Interviewer: What is the target, and where is the site?

Designer: It is a putative pterin-4-alpha-carbinolamine dehydratase. The site spans a strand, neighbouring helices and loops, and the C-terminal end. All structures and binding outcomes here are computed predictions, not measurements.

Interviewer: The target sequence is: MSELASKKCVPCQVGVLPLKGSALKELQKHLRGWDVIEEHHLYKTFKFPDFKTALTFTNKVGEIAEEQGHHPQICLTWGKVEIKVYTHKIQGLTESDFILAAKIDAIG

The starting binder, a nanobody, is: QVQLQESGGGLVQAGGSLRLSCVASGRTDGIKFMVWFRQAPGKERKFVAAIIDGSASSAESVKGRFTISRDNAKNTVHLQMNSLKPEDTAVYYCHSTDLAENEDYWGKGTQVTVSS

Here is the predicted structure of the unmutated complex.
């Protein structure tokens, strides 16, 4: 289990700059199967055997997002959930995005 | 590798009860999202109930009659089936998803037959 999954997401402060370069790569080492896209967002696809199972997973992700105050974009289709995480205020990535992704990996 | 093994199926009269078990073995540290499916003769495999982080959900057709639970110490999931009906007759399959590795595993199934 990643040490990131034990941390708490924090609100983005005024003046915070997006993470770039090696900082992204270091944080990404704590995740499994997440892509960093254009230094802007994290992306991962989760596959399930049917719609109800995918929905059950989606609801759990939603609960974690509410607890953390940090909300991903979730696209649910039959047997598939696509998750996109970034910090809207800065249109980029912060540590909280990686914390949320790590918590999603740790579901179950 | 992860292996899933179901047990507890059998023949039961309508109104009766059965308790199914699914034991996970092998590399089980990522096996936390557990689901029961069932497949009636000539029909598609359908969702029955799921448990994730202690939260349970079930299909409308079994709500109030079937209860899913998990024994984390034994890597075992149970499906308590009460008030069984002939339409519950099916092969019941245990399924798990390793979300970190995006891998899924299926058991071989256990037959449940409910006679009227």
């Amino acid at each position: 289990m990643s040490e990131l999954a034990s941390k708490k997401c924090v609100p983005c402060q005024v003046g915070v700059l997006p993470l770039k370069g090696s900082a992204l790569k270091e944080l990404q080492k704590h995740l499994r199967g997440w892509d960093v896209i254009e230094e802007h967002h994290l992306y991962k696809t989760f596959k399930f055997p049917d719609f109800k199972t995918a929905l059950t997973f989606t609801n759990k992700v939603g609960e974690i997002a509410e607890e953390q105050g940090h909300h991903p974009q979730i696209c649910l289709t039959w047997g598939k959930v696509e998750i996109k995480v970034y910090t809207h205020k800065i249109q980029g990535l912060t540590e909280s995005d990686f914390i949320l992704a790590a918590k999603i990996d740790a579901i179950g | 590798q992860v292996q899933l093994q179901e047990s507890g199926g059998g023949l039961v009269q309508a109104g009766g009860s059965l308790r199914l078990s699914c034991v996970a073995s092998g590399r089980t540290d990522g096996i936390k999202f557990m689901v029961w499916f069932r497949q009636a003769p000539g029909k598609e495999r359908k969702f029955v109930a799921a448990i994730i982080d202690g939260s349970a959900s079930s299909a409308e057709s079994v709500k109030g009659r079937f209860t899913i639970s998990r024994d984390n110490a034994k890597n075992t999931v149970h499906l308590q089936m009460n008030s069984l009906k002939p339409e519950d007759t099916a092969v019941y399959y245990c399924h798990s998803t390793d979300l970190a590795e995006n891998e899924d595993y299926w058991g071989k199934g256990t037959q449940v037959t409910v006679s009227s």

Numbering runs sequentially along each chain, and all changes are to the binder. What happens with F33Q in CDR1, D53I in CDR2 and T97L in CDR3?

Designer: That mutant is predicted to bind far worse. Originally, F33 rests against target F48, T53, T56 and F57, D53 forms a salt bridge with target K60, and T97 makes little contact. The mutant cannot be placed reliably, and no single change can be blamed.

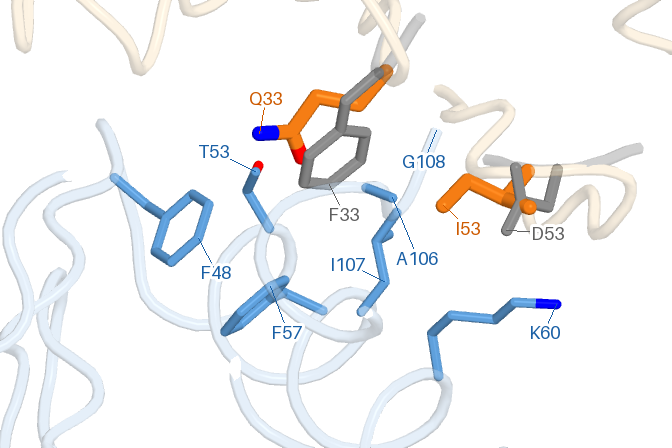
F33Q and D53I overlaid on the earlier pose near target F48, F57 and K60, with old side chains gray, new ones orange and target residues blue. Here and below, any dashes link polar atoms that lie close in one sampled model; the text goes by what most predictions agree on, which may be fewer bonds.

Interviewer: Back on the starting design, what about L99F in CDR3?

Designer: Predicted binding is worse. Leucine nestles against target F46, F48, F57 and I107, and its backbone hydrogen-bonds to target K44. Phenylalanine keeps the aromatic neighbours but loses I107 and that bond, suggesting a poorer fit. Binder S57 also loses its bond to target T56.

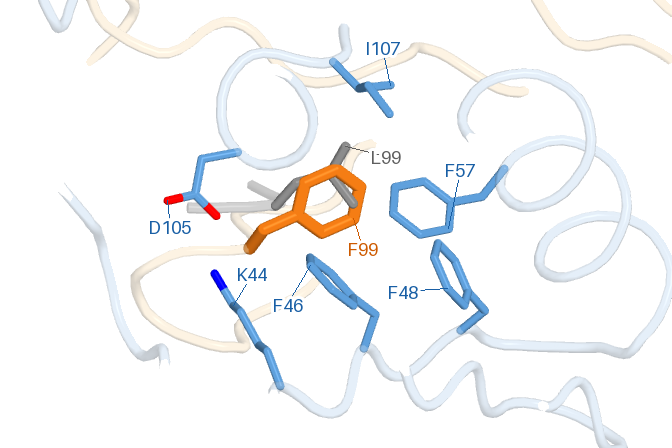
L99F beside target F46, F48, F57 and I107.

Interviewer: And N102W, further along CDR3?

Designer: It is predicted to bind far worse. Asparagine hydrogen-bonds to the backbone of target strand residues T45 and K47. Bulky tryptophan probably cannot reproduce those bonds, and no dependable pose emerges.

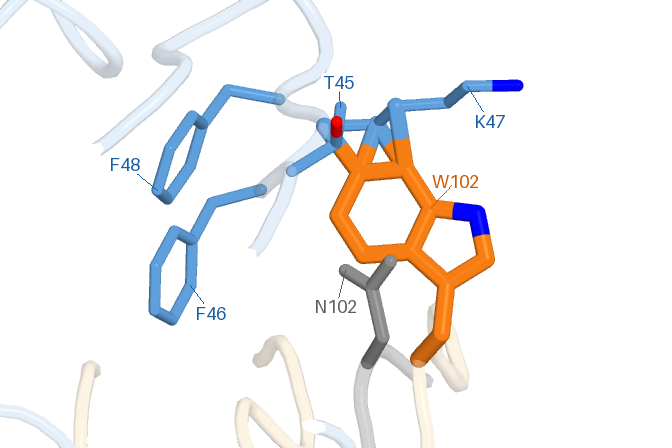
N102W beside target T45, F46 and K47.

Interviewer: What does A100L do in that loop?

Designer: Predicted binding is about the same, so alanine stays. Leucine still touches target R32 and reaches D105, but the backbone bond to target K44 disappears, as does binder D53's packing against target G108. Gains and losses may cancel.

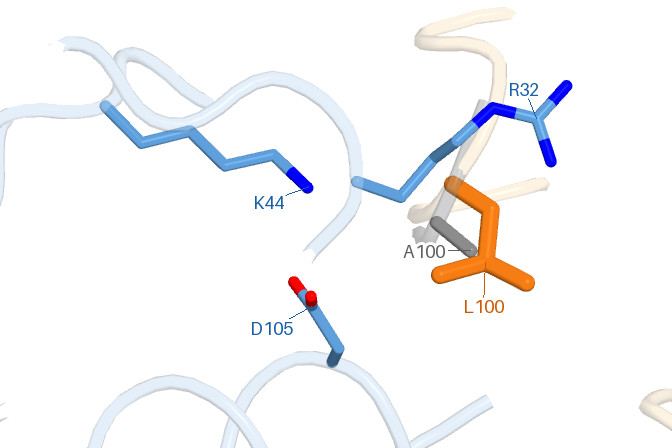
A100L with target R32, K44 and D105.

Interviewer: How about I52T in CDR2?

Designer: This mutant is expected to bind far worse. Isoleucine lies against target K60 and I107. Threonine is smaller and polar, so it plausibly gives up hydrophobic contact, though its placement is uncertain.

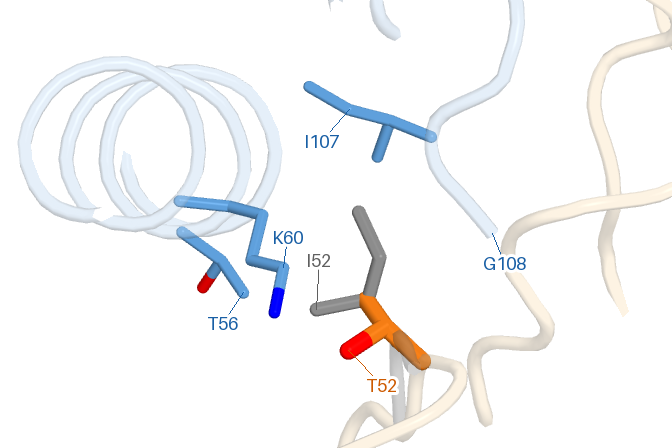
I52T overlaid on the earlier pose near target K60 and I107.

Interviewer: What comes of L99W?

Designer: Worse predicted binding. Tryptophan gains a bond to the backbone of target K47 but loses target K44 and I107. The pose shifts, drawing binder F33 away from target T56 and F57 and toward P49. The ring seems too large for leucine's place.

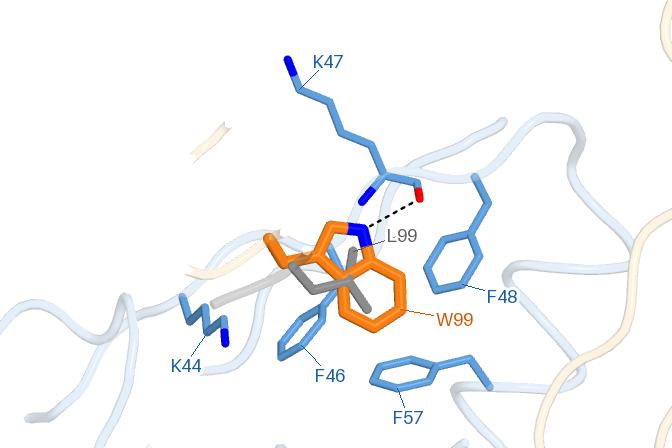
L99W near target F46, K47 and F48, with the old binder overlaid on the new pose.

Interviewer: And N102S?

Designer: It is predicted to bind worse. Serine only grazes target T45, and the strand bonds vanish, along with binder D53's bond to target G108. Being polar is apparently insufficient without asparagine's reach and its amide, which can both donate and accept hydrogen bonds.

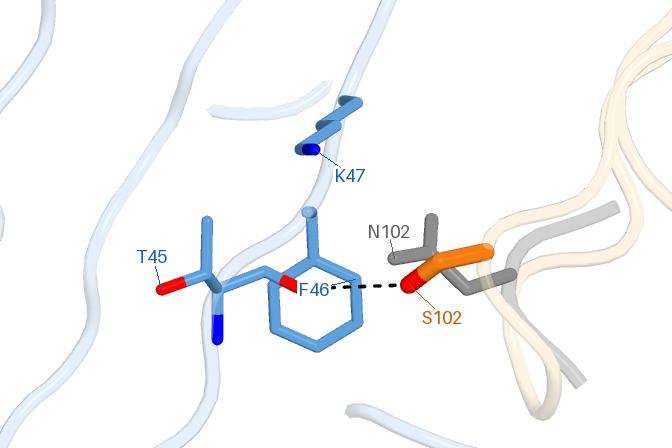
N102S beside target T45, F46 and K47.

Interviewer: What if I52K, D53R and L99D come together?

Designer: Binding is predicted to be far worse. Charges replace two hydrophobic contact residues, and a positive side chain replaces the acidic partner of target K60. Any of these could hurt, and there is no trustworthy pose to consult.

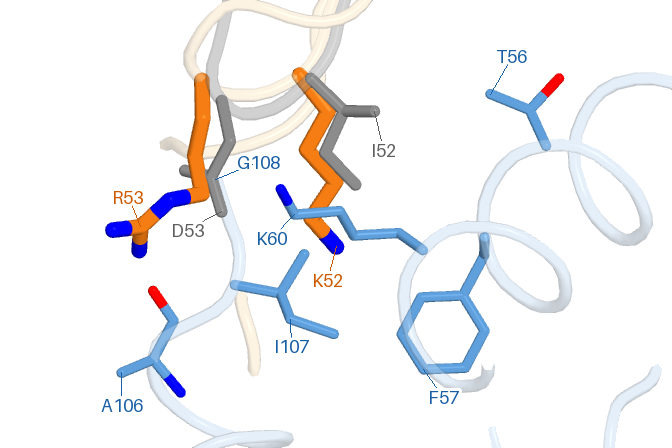
I52K and D53R overlaid on the earlier pose near target F57, K60 and I107.

Interviewer: How does F33L fare?

Designer: It is predicted to bind about as well, and is not kept. Leucine holds target F48 and T53 but releases T56 and F57, while binder D53 loses its bond to target G108. A smaller hydrophobic residue seems adequate here.

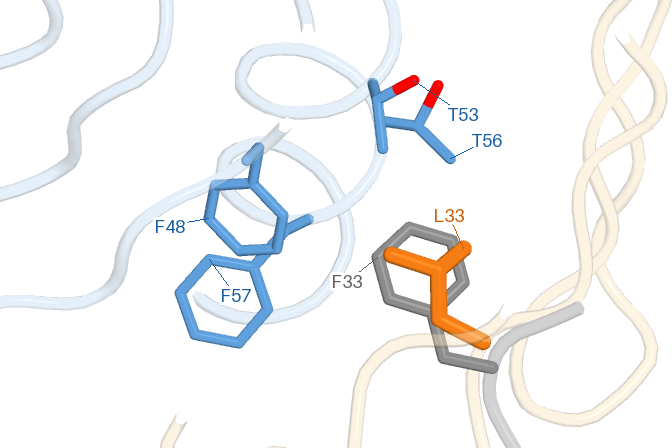
F33L among target F48, T53, T56 and F57.

Interviewer: What about D104Q in CDR3?

Designer: That mutant is predicted to bind better and becomes the best design so far. Aspartate has no lasting contact, whereas glutamine hydrogen-bonds to the backbone of target K47 and leans on F48. Its longer, neutral side chain probably extends the hold on the strand.

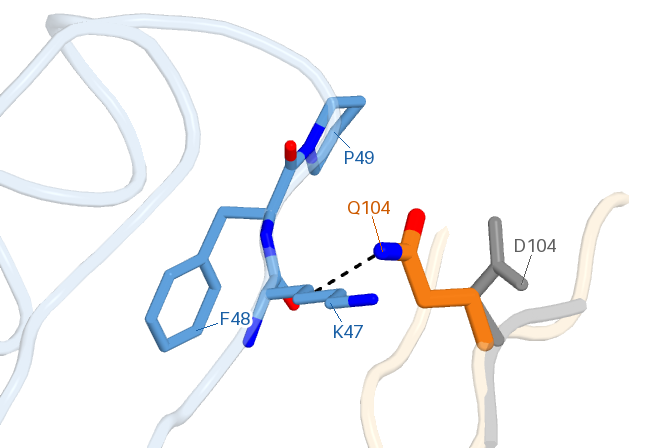
D104Q beside target K47, F48 and P49.

Interviewer: Building on that, what does K32R in CDR1 do?

Designer: Predicted binding is essentially unchanged, so lysine stays. Arginine adds target I107 to the existing contact with G108, with no evident benefit.

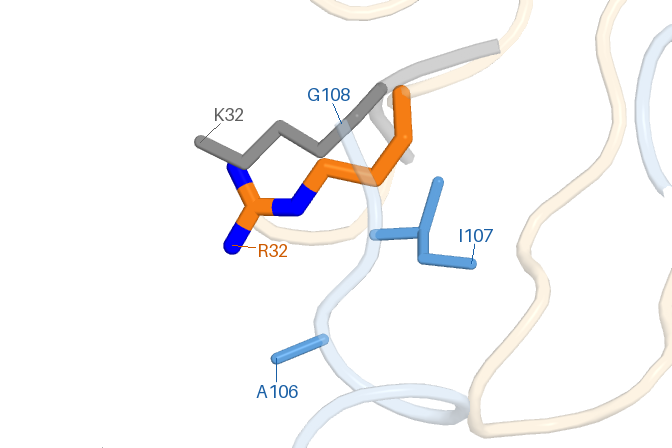
K32R near target I107 and G108.

Interviewer: And K32S with E101W and Q104I in CDR3?

Designer: The prediction is far worse binding. In the best design so far, K32 touches target G108, E101 forms a salt bridge with target R32, and Q104 bonds to the target strand. The new side chains cannot make those last two interactions, but the pose is unresolved and the causes inseparable.

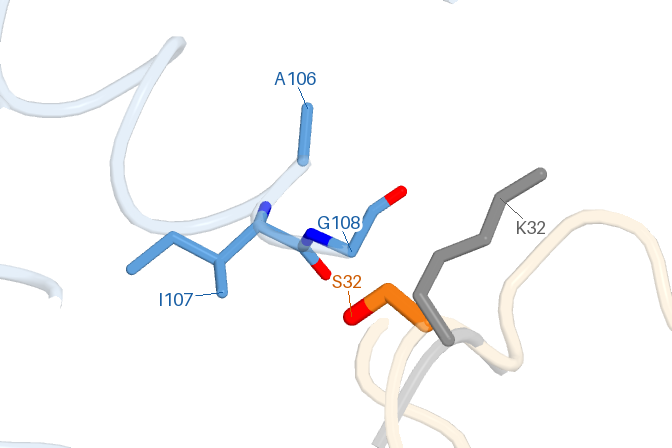
K32S overlaid on the earlier pose near target I107 and G108.

Interviewer: What happens with A100R?

Designer: Expected binding stays level, and alanine remains. Arginine keeps the backbone bond to target K44 and adds contact with D105, but sits close to positive target R32, which may offset the gain.

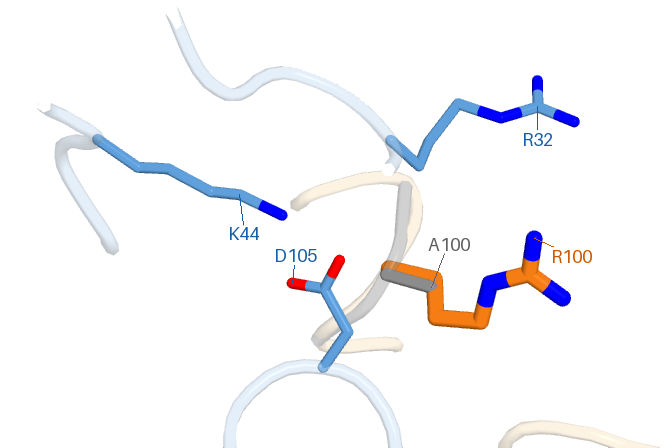
A100R with target R32, K44 and D105.

Interviewer: How about D53G?

Designer: It is predicted to bind better, and is carried forward with D104Q. The salt bridge to target K60 and the contact with G108 go, but glycine's backbone bonds to K60, and binder I52 now reaches target F57. Removing the side chain may let CDR2 settle closer.

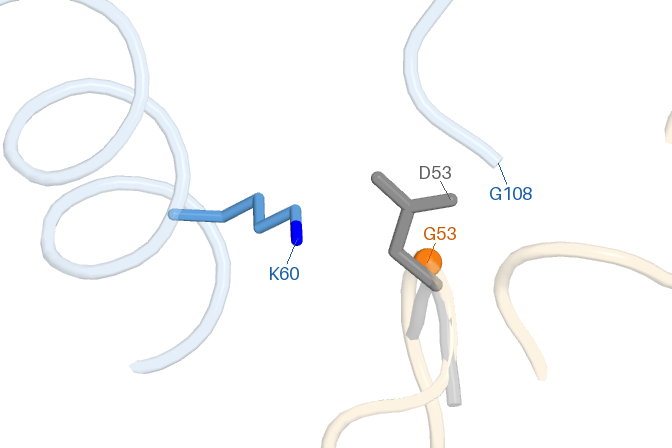
D53G beside target K60 and G108.

Interviewer: What do I52L and S58Y in CDR2 do alongside L99F?

Designer: Together they are predicted to bind worse. Binder positions 52 and 99 keep their packing partners, and tyrosine, like serine, merely brushes target K52. However, position 99 loses its bond to target K44, and binder F33 loses target F57. L99F is a suspect, given its result alone.

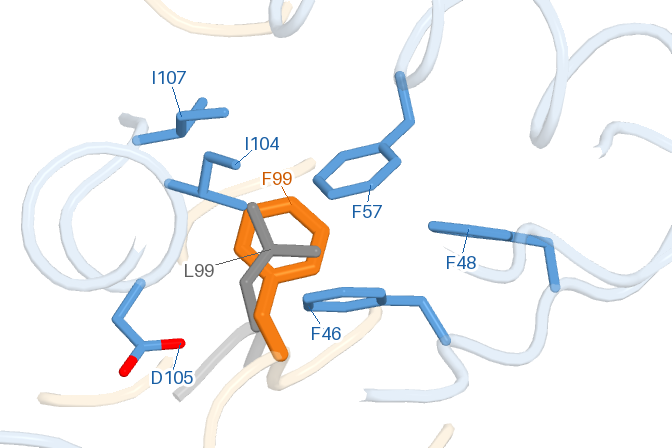
L99F among target F46, F48, F57 and I107.

Interviewer: And G53D, S55G and S57A, all in CDR2?

Designer: Predicted binding gets worse. Aspartate regains target G108 but gives up glycine's backbone bond to target K60. Both serines had only faint contacts. This fits a preference for glycine at 53, without isolating it.

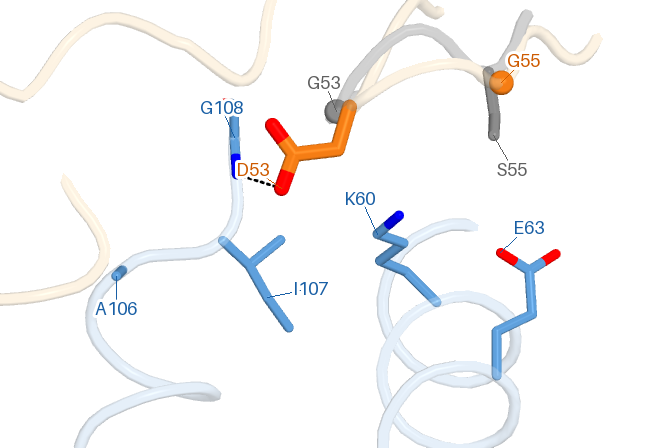
G53D and S55G near target K60, E63 and G108.

Interviewer: What about V35H in CDR1 with N102V and Q104W?

Designer: That mutant is predicted to bind far worse. V35 hardly meets target T53, but N102 and Q104 both bond to the target strand's backbone. Losing both amides is a plausible cause, though no reliable complex is modelled.

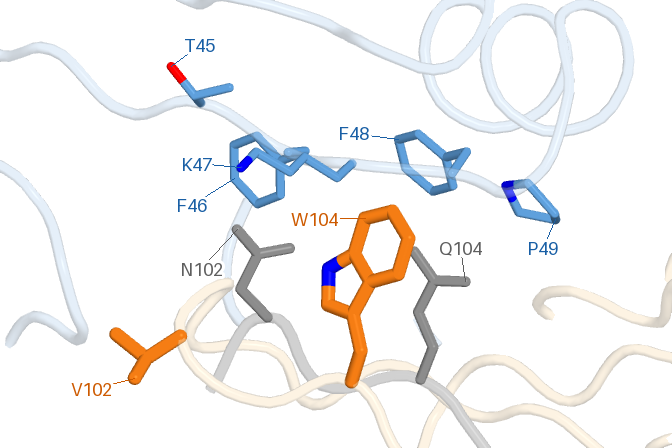
Q104W and N102V beside target T45, K47 and F48.

Interviewer: And A56T in CDR2 with A100R and Q104H?

Designer: This combination is predicted to bind better and is kept. Histidine preserves glutamine's contacts with target K47 and F48, arginine adds target D105, and threonine, like alanine, has no stable partner. Elsewhere, binder S55 gains a bond to target K60, and the backbone of binder S58 gains one to target K52. A100R alone made no clear difference earlier, and the contacts do not reveal which change helps.

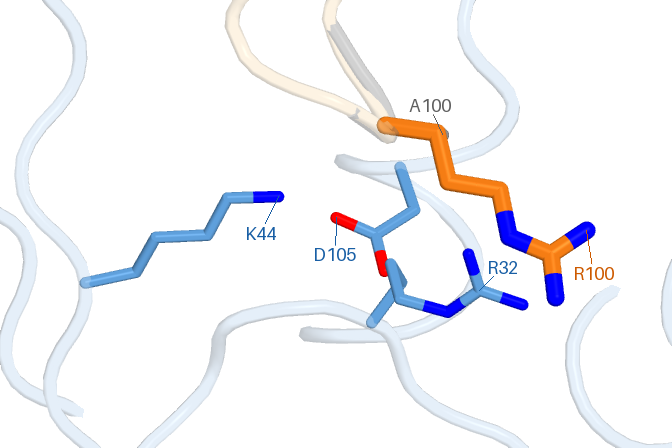
A100R near target R32, K44 and D105.

Interviewer: Which design is best overall?

Designer: That one, carrying D53G, A56T, A100R and D104H relative to the start. It is predicted to bind far better than the starting design, with a confidently modelled interface.

Its sequence is: QVQLQESGGGLVQAGGSLRLSCVASGRTDGIKFMVWFRQAPGKERKFVAAIIGGSTSSAESVKGRFTISRDNAKNTVHLQMNSLKPEDTAVYYCHSTDLRENEHYWGKGTQVTVSS

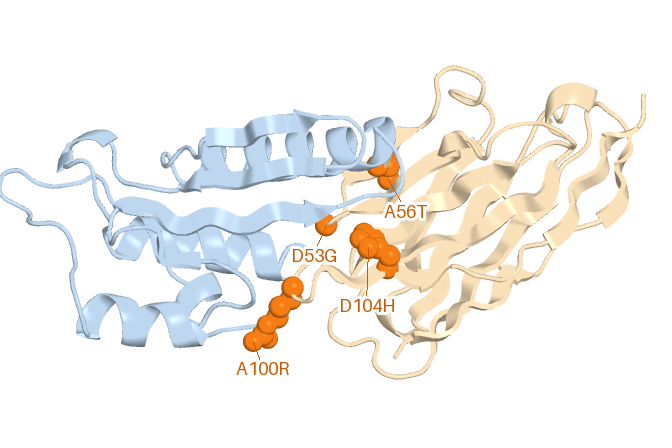
The final complex, with the target pale blue, the binder pale orange and side chains that differ from the start as orange spheres.

Interviewer: So what does this target want from a binder?

Designer: The predictions favor a hydrophobic centre, with binder F33, I52 and L99 covering target F46, F48, F57 and I107. Position 33 tolerates leucine, while 99 prefers leucine to aromatic rings. Binder framework residues F37, F47 and W106 sit alongside, over target P49, D50, K52 and T53.

Around that centre, they favor hydrogen bonds involving backbone: asparagine at binder 102 and glutamine or histidine at 104 along the target strand, and glycine at binder 53 beside target K60. Extra contacts from binder 32 or 100 bring little on their own. The predictions argue against polar or charged residues in the hydrophobic centre, extra bulk at 99, and replacing the side chains that bond to the strand with short or hydrophobic ones.